# Fitting an antibody to a bacterial BRCT domain-containing protein

The surface covered by this antibody Fv was a mostly helical patch on a bacterial BRCT domain-containing protein, with aromatic and aliphatic side chains bordered by charged loop residues. All structures and effects described here were computed predictions, not measurements.

Target sequence: MNIRIQNFGENLLNRPSGREAFLMAKAYIFKDIKPTEEIVLDFEEIKVMTPSWLDEFITGIKTEFNNELKYINTENPSVSASLKTILV

Starting binder: VH: QVQLVQSGAEVKKPGSSVKVSCKASGGTFSNYVYSWVRQAPGQGLEYLGWIFLKFDIIKYNEKFKGRVTITADKSTSTAYMELSSLRSEDTAVYYCARSDEGSGPTGISLDYWGQGTMVTVSS VL: DVVMTQSPLSLPVTLGQPASISCRSSQSLVDSFGNTVLYWFQQRPGQSPRRLIYKASNRSSGVPDRFSGSGSGTDFTLKISRVEAEDVGVYYCMQTVRFIPTFGQGTKLEIK

This is the structural model for those sequences.
């Protein structure tokens, strides 16, 4: 399953919007997800992201789902920095 | 004011295809889920699938595997449903419906319905 | 697939009397948000369906207060406290706990 993060916006800046994005993904994207499905987070076309936004989004996924996470198109400097912050 | 206006009735031969349109007004078209539901004469309601442009998601009822295609055109605020390889049992009224998100995430709620499009499949 | 089973399938009612329609699901309709995602629709003769009840017990805008929904888990009820002539039609329950909603078979309400 591929999730285009830009669908939540191009500027992803704070915890409340990260939490809201997770709840929307839970409602429309993760409903009926099979345990064997891989969740691919696609960061194409993101302008700016903060560690706080990303932490809320990923923590929501990891708290409620056991599916493996993958990250693609992470070349934007704020995306790369945010991933380093929360995945270490 | 929300309004869903569907294309007119169609008569088709077995083995052909039909494409029904649903022009929406009210709100931002890509922010809503557009669903397709059918009703054979004297029968109940049967779900075909739905589209949500905000997340680039389309879901189909597996019963129709490969025969139903749901698309949308943001520039004209129009959703489409195409059913191929038509059979006589596909004779039905086809409805589009819009689901609004209320406060918080709510999923499919079918808040507004189009007037229906009769599709008759006969030889 | 979530199977929705309505009873009765045909419901003749005297004007002014109460009516009750049962809907049972093959699995819980409580979603991961804690909502009970059960909906009731009315289809009057020759018309499109309209939503009466959302999330088991909430009346949609413009629906008279003689309509009420109740239930939880797998067992749900639509009640009409006093049936009026305009209530003639077919009533459907629907679940949205899965991506593809499913409907009950419908209950045809008639005035006897």
């Amino acid at each position: 399953m591929n999730i285009r993060i830009q669908n939540f916006g191009e500027n992803l800046l704070n915890r409340p919007s990260g939490r809201e994005a997770f709840l929307m993904a839970k409602a429309y994207i993760f409903k009926d997800i099979k345990p064997t499905e891989e969740i691919v987070l696609d960061f194409e076309e993101i302008k700016v992201m903060t560690p706080s936004w990303l932490d809320e989004f990923i923590t929501g996924i990891k708290t409620e789902f056991n599916n493996e996470l993958k990250y693609i198109n992470t070349e934007n400097p704020s995306v790369s920095a945010s991933l380093k912050t929360i995945l270490v | 004011q929300v309004q869903l206006v569907q294309s007119g009735a169609e008569v088709k031969k077995p083995g052909s295809s039909v494409k029904v349109s649903c022009k929406a007004s009210g709100g931002t078209f890509s922010n809503y889920v557009y669903s397709w539901v059918r009703q054979a004469p004297g029968q109940g309601l049967e779900y075909l699938g739905w589209i949500f442009l905000k997340f680039d998601i389309i879901k189909y009822n597996e019963k129709f595997k490969g025969r139903v295609t749901i698309t949308a055109d943001k520039s004209t605020s129009t959703a489409y449903m195409e059913l191929s390889s038509l059979r006589s049992e596909d004779t039905a009224v086809y409805y589009c419906a819009r689901s609004d998100e209320g406060s918080g995430p709510t999923g499919i709620s079918l808040d507004y319905w189009g007037q229906g499009t009769m599709v008759t499949v006969s030889s | 697939d979530v199977v929705m089973t309505q009873s009765p399938l045909s419901l003749p009612v005297t004007l002014g009397q109460p009516a009750s329609i049962s809907c049972r699901s093959s699995q819980s309709l409580v979603d991961s948000f804690g909502n009970t995602v059960l909906y009731w629709f009315q289809q009057r003769p020759g018309q499109s369906p309209r939503r009466l009840i959302y999330k088991a017990s909430n009346r949609s805008s413009g629906v008279p207060d003689r309509f009420s929904g109740s239930g939880s888990g797998t067992d749900f009820t639509l009640k009409i406290s006093r049936v009026e002539a305009e209530d003639v039609g077919v009533y459907y329950c629907m679940q949205t706990v899965r991506f593809i909603p499913t409907f009950g078979q419908g209950t045809k309400l008639e005035i006897k």

Binder residues are marked HC for the heavy chain or LC for the light chain. Numbering runs sequentially along each chain and follows no antibody scheme.

In the starting model, target Y28 was surrounded by HC V33, F52 and I57 and by LC F99. The heavy chain also covered target N7, F8, L23 and M24, while the light chain reached target K26, A27, I29, K31 and D32. Each mutant was made from the best design so far, called the current lead.

## 1. LC S32->K

The change LC S32->K seemed to hurt predicted binding. This CDR-L1 serine had made a backbone hydrogen bond to target K26. The mutant could not be placed reliably, so repulsion between the two lysines was only a possibility.

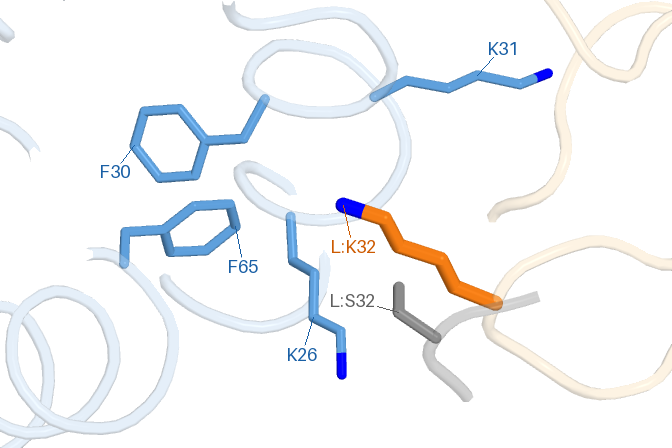
LC S32->K near target K26, F30, K31 and F65, with the old side chain gray, the new one orange and target residues blue. Throughout, dashed lines are the polar contacts of just the one model drawn; some don't hold up in repeat predictions, and the text doesn't count them.

## 2. LC F33->Y

Were the binder to take on LC F33->Y, the prediction was a loss of binding. The CDR-L1 phenylalanine had rested against target K26 and A27. Tyrosine adds only a hydroxyl, but no dependable structure showed how that group was accommodated.

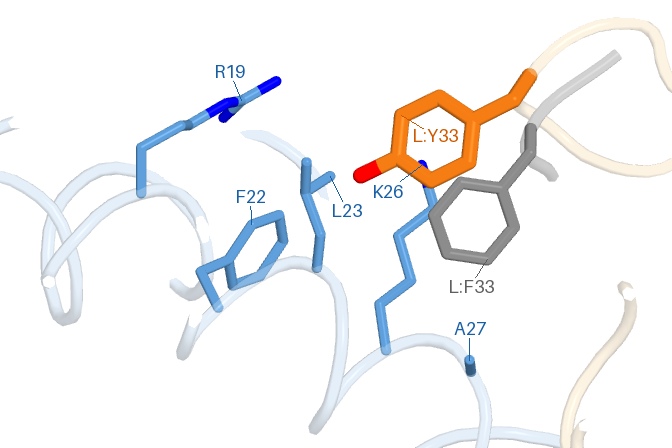
LC F33->Y laid onto the earlier design's pose, with target R19, F22, L23, K26 and A27.

## 3. HC F55->R

The HC F55->R mutant looked like a large step backward in predicted binding. In CDR-H2, phenylalanine had contacted target N7, F8 and M24. The new contacts were uncertain, but burying a charge in this largely nonpolar patch would probably be costly.

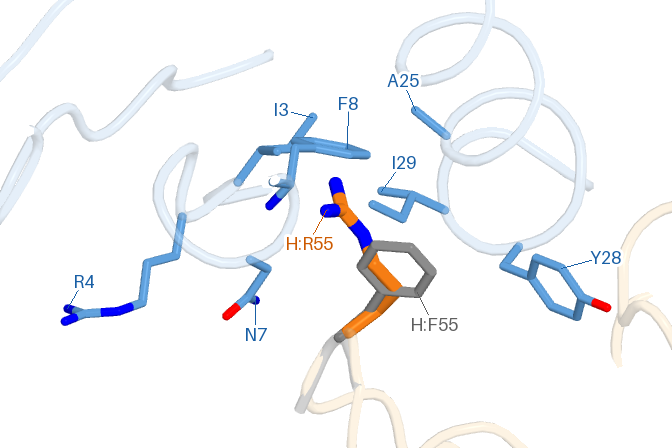
HC F55->R superimposed on the earlier pose, with target I3, R4, N7, F8, A25, Y28 and I29.

## 4. LC S32->A

Versus the current lead, LC S32->A was predicted to bind far worse. Alanine removed just the hydroxyl of the serine that had made a backbone hydrogen bond to target K26. With no trustworthy pose, the size of the loss went unexplained.

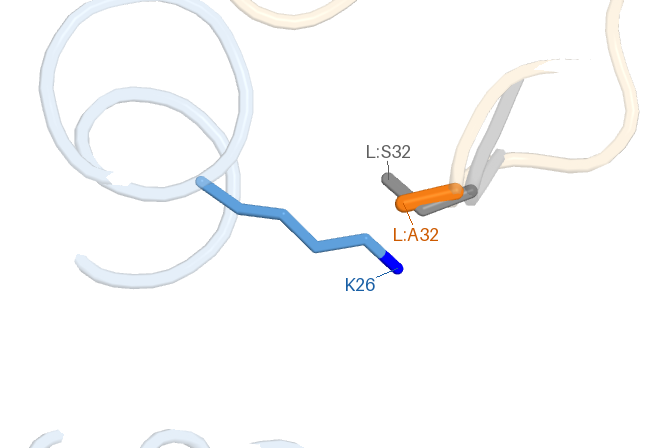
LC S32->A overlaid on the earlier pose, beside target K26.

## 5. LC R98->T

LC R98->T appeared to weaken modelled binding. The CDR-L3 arginine had lain against target D32 and formed a salt bridge with it. Short, neutral threonine cannot supply that charge pairing, a plausible cause, although the mutant's placement was uncertain.

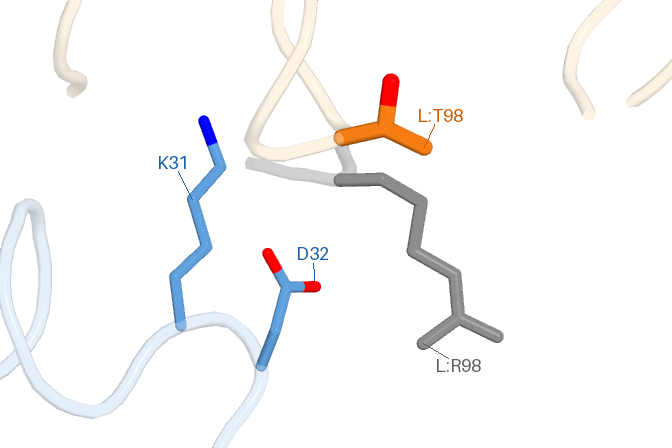
LC R98->T with target K31 and D32.

## 6. HC F52->W

With HC F52->W, the expected result was a large loss of binding. This CDR-H2 phenylalanine had packed against target Y28. The larger indole may have crowded the tyrosine, but no reliable complex emerged to confirm it.

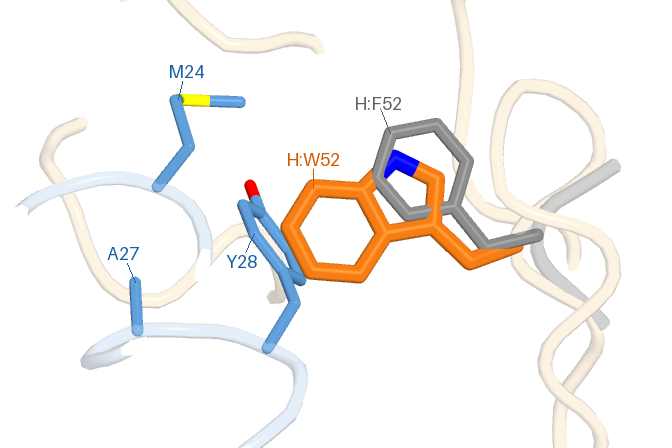
HC F52->W placed on the earlier pose, with target M24, A27 and Y28.

## 7. LC S32->W

The LC S32->W mutant looked like a setback for computed binding. Its pose was too uncertain to show whether the backbone hydrogen bond to target K26 survived. Since small alanine had also lost ground, bulk alone could not explain this position's sensitivity.

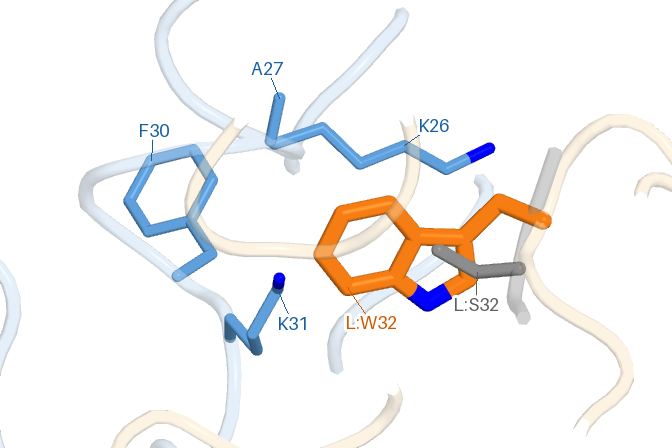
LC S32->W laid onto the earlier pose, with target K26, A27, F30 and K31.

## 8. HC K54->L

Compared with the current lead, HC K54->L was predicted to bind worse. The CDR-H2 lysine had only grazed target N7, and the mutant gave no dependable arrangement. The contacts did not explain the loss.

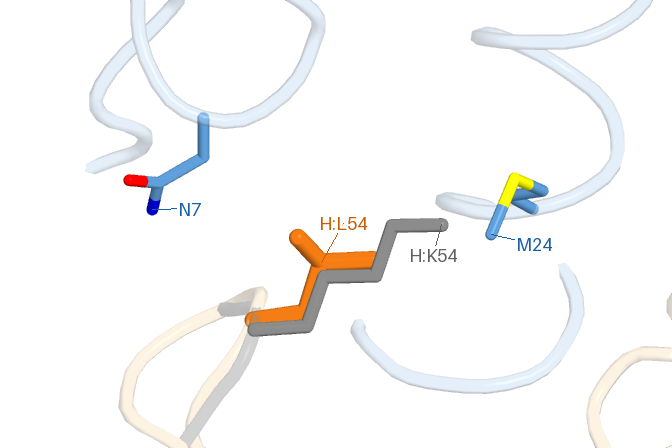
HC K54->L with target N7 and M24.

## 9. LC F33->A

The change LC F33->A seemed to harm predicted binding. It removed the ring that had covered target K26 and A27. A methyl group may have offered too little reach, though the new contacts could not be established.

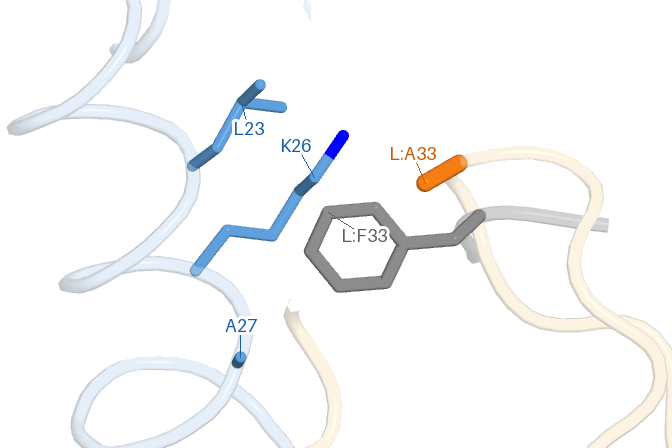
LC F33->A with target L23, K26 and A27.

## 10. LC S32->D

Had the binder adopted LC S32->D, weaker binding would have been expected. Aspartate might in principle pair with target K26, the serine's hydrogen-bond partner, but no credible pose supported this. Small, bulky, positive and negative replacements had all fared worse, suggesting that the loop favored a compact, neutral, polar residue. The starting design remained the current lead.

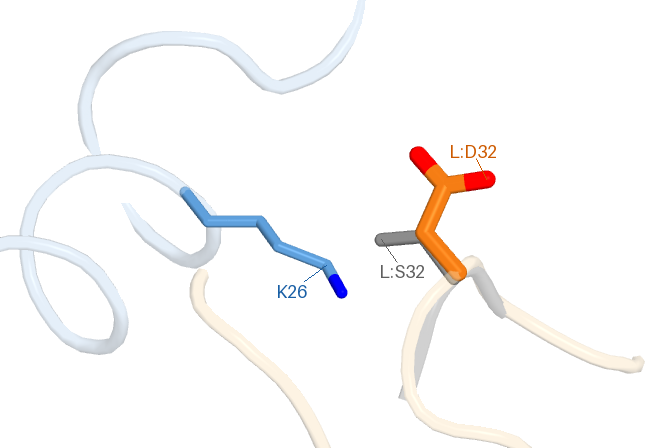
LC S32->D superimposed on the earlier pose, beside target K26.

## 11. HC F55->L

The HC F55->L mutant looked like an improvement in predicted binding and became the current lead. Phenylalanine had touched target N7, F8 and M24. Leucine kept the latter two contacts, added target Y28 and I29, and made a backbone hydrogen bond to target N7. Neighboring HC K54 also settled against target M24. A smaller, branched side chain apparently fitted better while preserving the nonpolar character that arginine lacked.

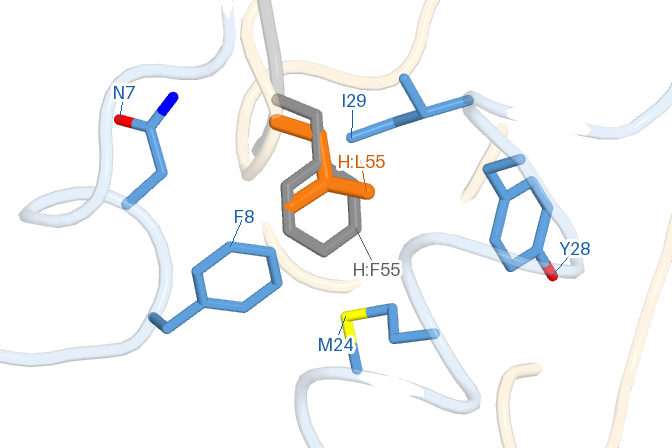
HC F55->L with target N7, F8, M24, Y28 and I29.

## 12. HC K54->F

Against the current lead, HC K54->F was computed to bind worse. Phenylalanine retained lysine's contact with target M24 and added target F8, so lost packing was not the evident cause. As leucine had also done poorly, the position may have preferred a charged, flexible side chain.

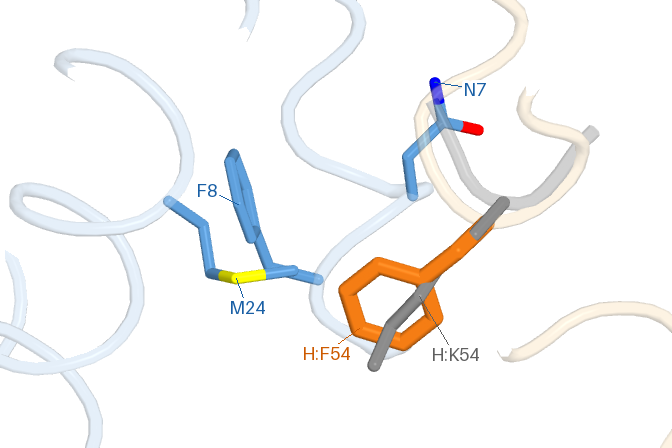
HC K54->F with target N7, F8 and M24.

## 13. HC I57->V

HC I57->V seemed to help predicted binding and was carried forward alongside HC F55->L. The CDR-H2 isoleucine had pressed against target Y28 and I29, whereas valine only brushed them. Meanwhile, HC W50 gained contact with target Y28, and HC F52 with target M24. Removing one carbon may have let these neighbors sit closer.

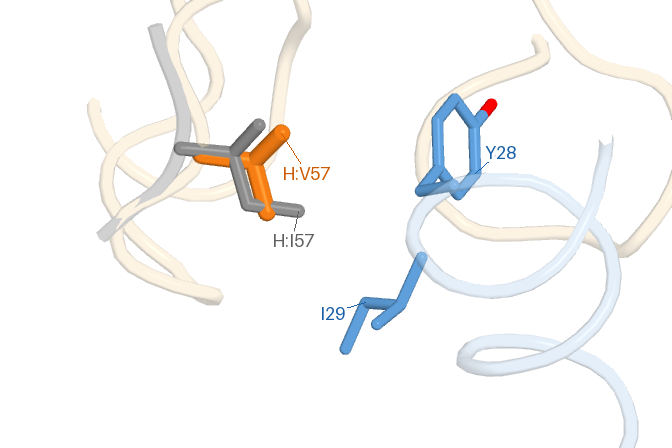
HC I57->V with target Y28 and I29.

## 14. LC F33->L

Were the current lead to take on LC F33->L, the prediction was a loss of binding. Phenylalanine by now covered target L23, K26 and A27. Leucine kept only the first two, and the backbone hydrogen bond from LC S32 to target K26 disappeared. The cost may thus have extended to the adjacent residue.

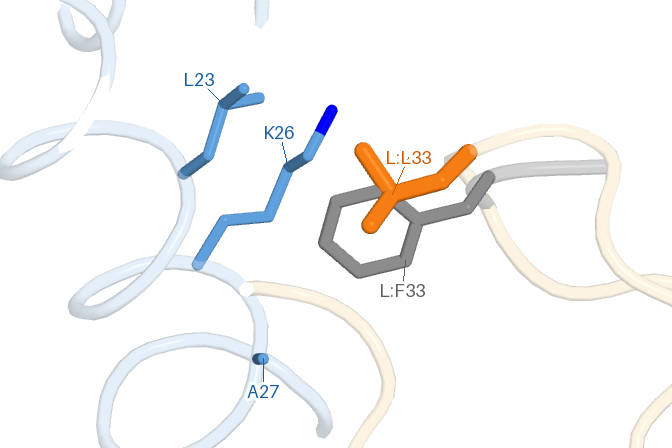
LC F33->L with target L23, K26 and A27.

## 15. LC F99->A

The LC F99->A mutant looked like a large improvement in predicted binding and became the current lead, retaining both HC changes. The CDR-L3 phenylalanine had contacted target Y28, I29, K31 and D32. Alanine gave up the first two but kept the others, including the backbone hydrogen bond to target D32.

Elsewhere, HC V57 gained packing against target I29, HC P105 against target M24, and LC R98 against target D32, although HC L55 lost its backbone hydrogen bond to target N7. The ring, despite its own contacts, had perhaps kept other parts of the binder from seating well.

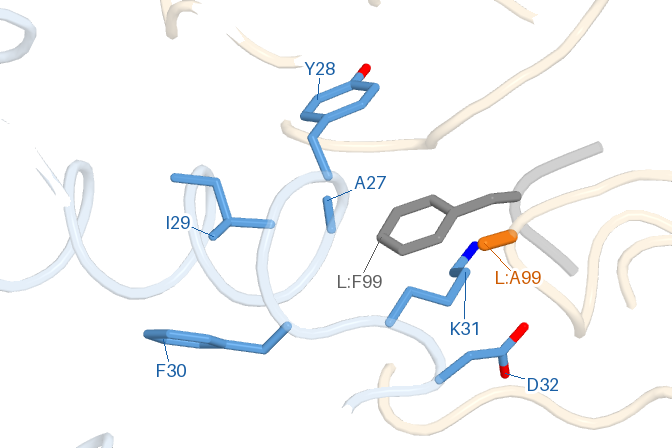
LC F99->A with target A27, Y28, I29, F30, K31 and D32.

## 16. LC V97->I

Versus the current lead, LC V97->I was predicted to bind about equally well and was not kept. Both side chains only skimmed target K31 from CDR-L3, so the extra carbon probably had little to do. A hydrogen bond gained between LC S32 and target K26 brought no evident advantage.

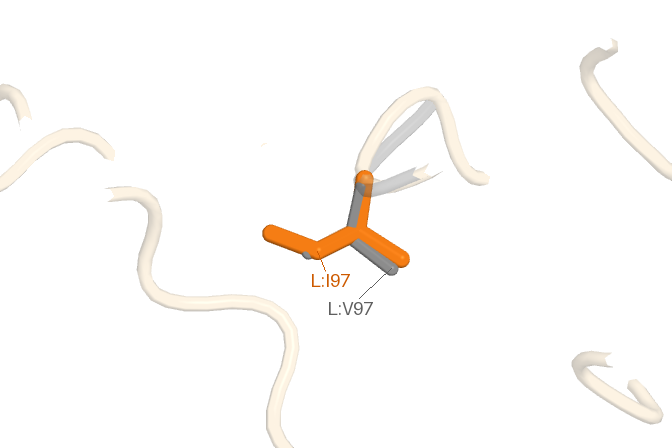
LC V97->I, with no target residue close enough to be drawn.

## 17. LC F33->Q

LC F33->Q seemed not to matter for predicted binding, and the current lead stood. Of phenylalanine's contacts with target L23, K26 and A27, glutamine retained only the first, but LC S32 gained a hydrogen bond to target K26. That bond may have offset the lost packing, in contrast to the leucine mutant, where a bond between the same pair was lost.

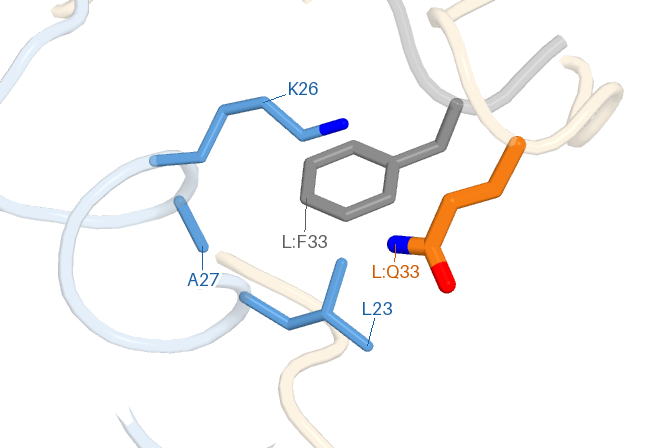
LC F33->Q with target L23, K26 and A27.

## The final design and the target's preferences

The best design carried HC F55->L / HC I57->V / LC F99->A. Its interface was modelled with confidence, and it was predicted to bind far better than the start.

Final binder: VH: QVQLVQSGAEVKKPGSSVKVSCKASGGTFSNYVYSWVRQAPGQGLEYLGWIFLKLDVIKYNEKFKGRVTITADKSTSTAYMELSSLRSEDTAVYYCARSDEGSGPTGISLDYWGQGTMVTVSS VL: DVVMTQSPLSLPVTLGQPASISCRSSQSLVDSFGNTVLYWFQQRPGQSPRRLIYKASNRSSGVPDRFSGSGSGTDFTLKISRVEAEDVGVYYCMQTVRAIPTFGQGTKLEIK

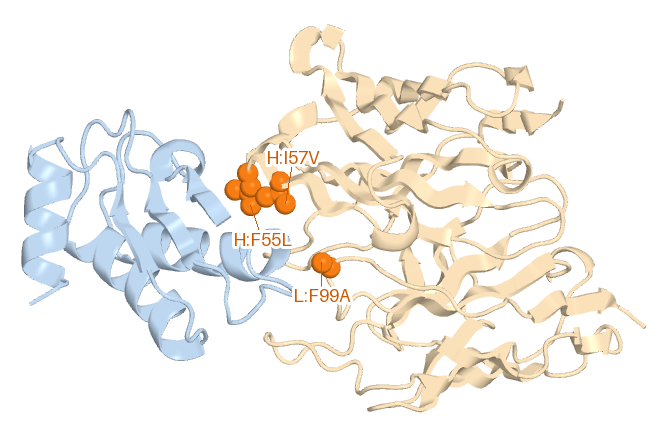
The whole final complex, with the target pale blue, the binder pale orange and side chains that differ from the start as orange spheres.

The predictions favored a close, largely nonpolar fit around target M24 and Y28. HC F52, L55 and E101 contacted both, HC V33 and W50 flanked the tyrosine, and HC P105 covered target L23 and M24. Hydrogen bonds tied HC E101 and G107 to target Y28 and HC D56 to target N7. At the target's charged loop, LC T96 and A99 made backbone hydrogen bonds to target K31 and D32, respectively.

Among the positions varied, modest size was favored near the center: leucine at HC 55, valine at HC 57, alanine at LC 99, and phenylalanine over tryptophan at HC 52. Around them, the predictions favored serine at LC 32, lysine at HC 54 and arginine over threonine at LC 98, although the final model lacked the arginine's original salt bridge. LC 33 accepted glutamine in place of phenylalanine in the final background, while tyrosine, alanine and leucine had fared worse in earlier ones.

The predictions argued against arginine at HC 55, hydrophobic replacements at HC 54 and every tested substitute for LC S32. Near target Y28 and I29, they also disfavored excess bulk, even where the larger side chain made more contacts of its own.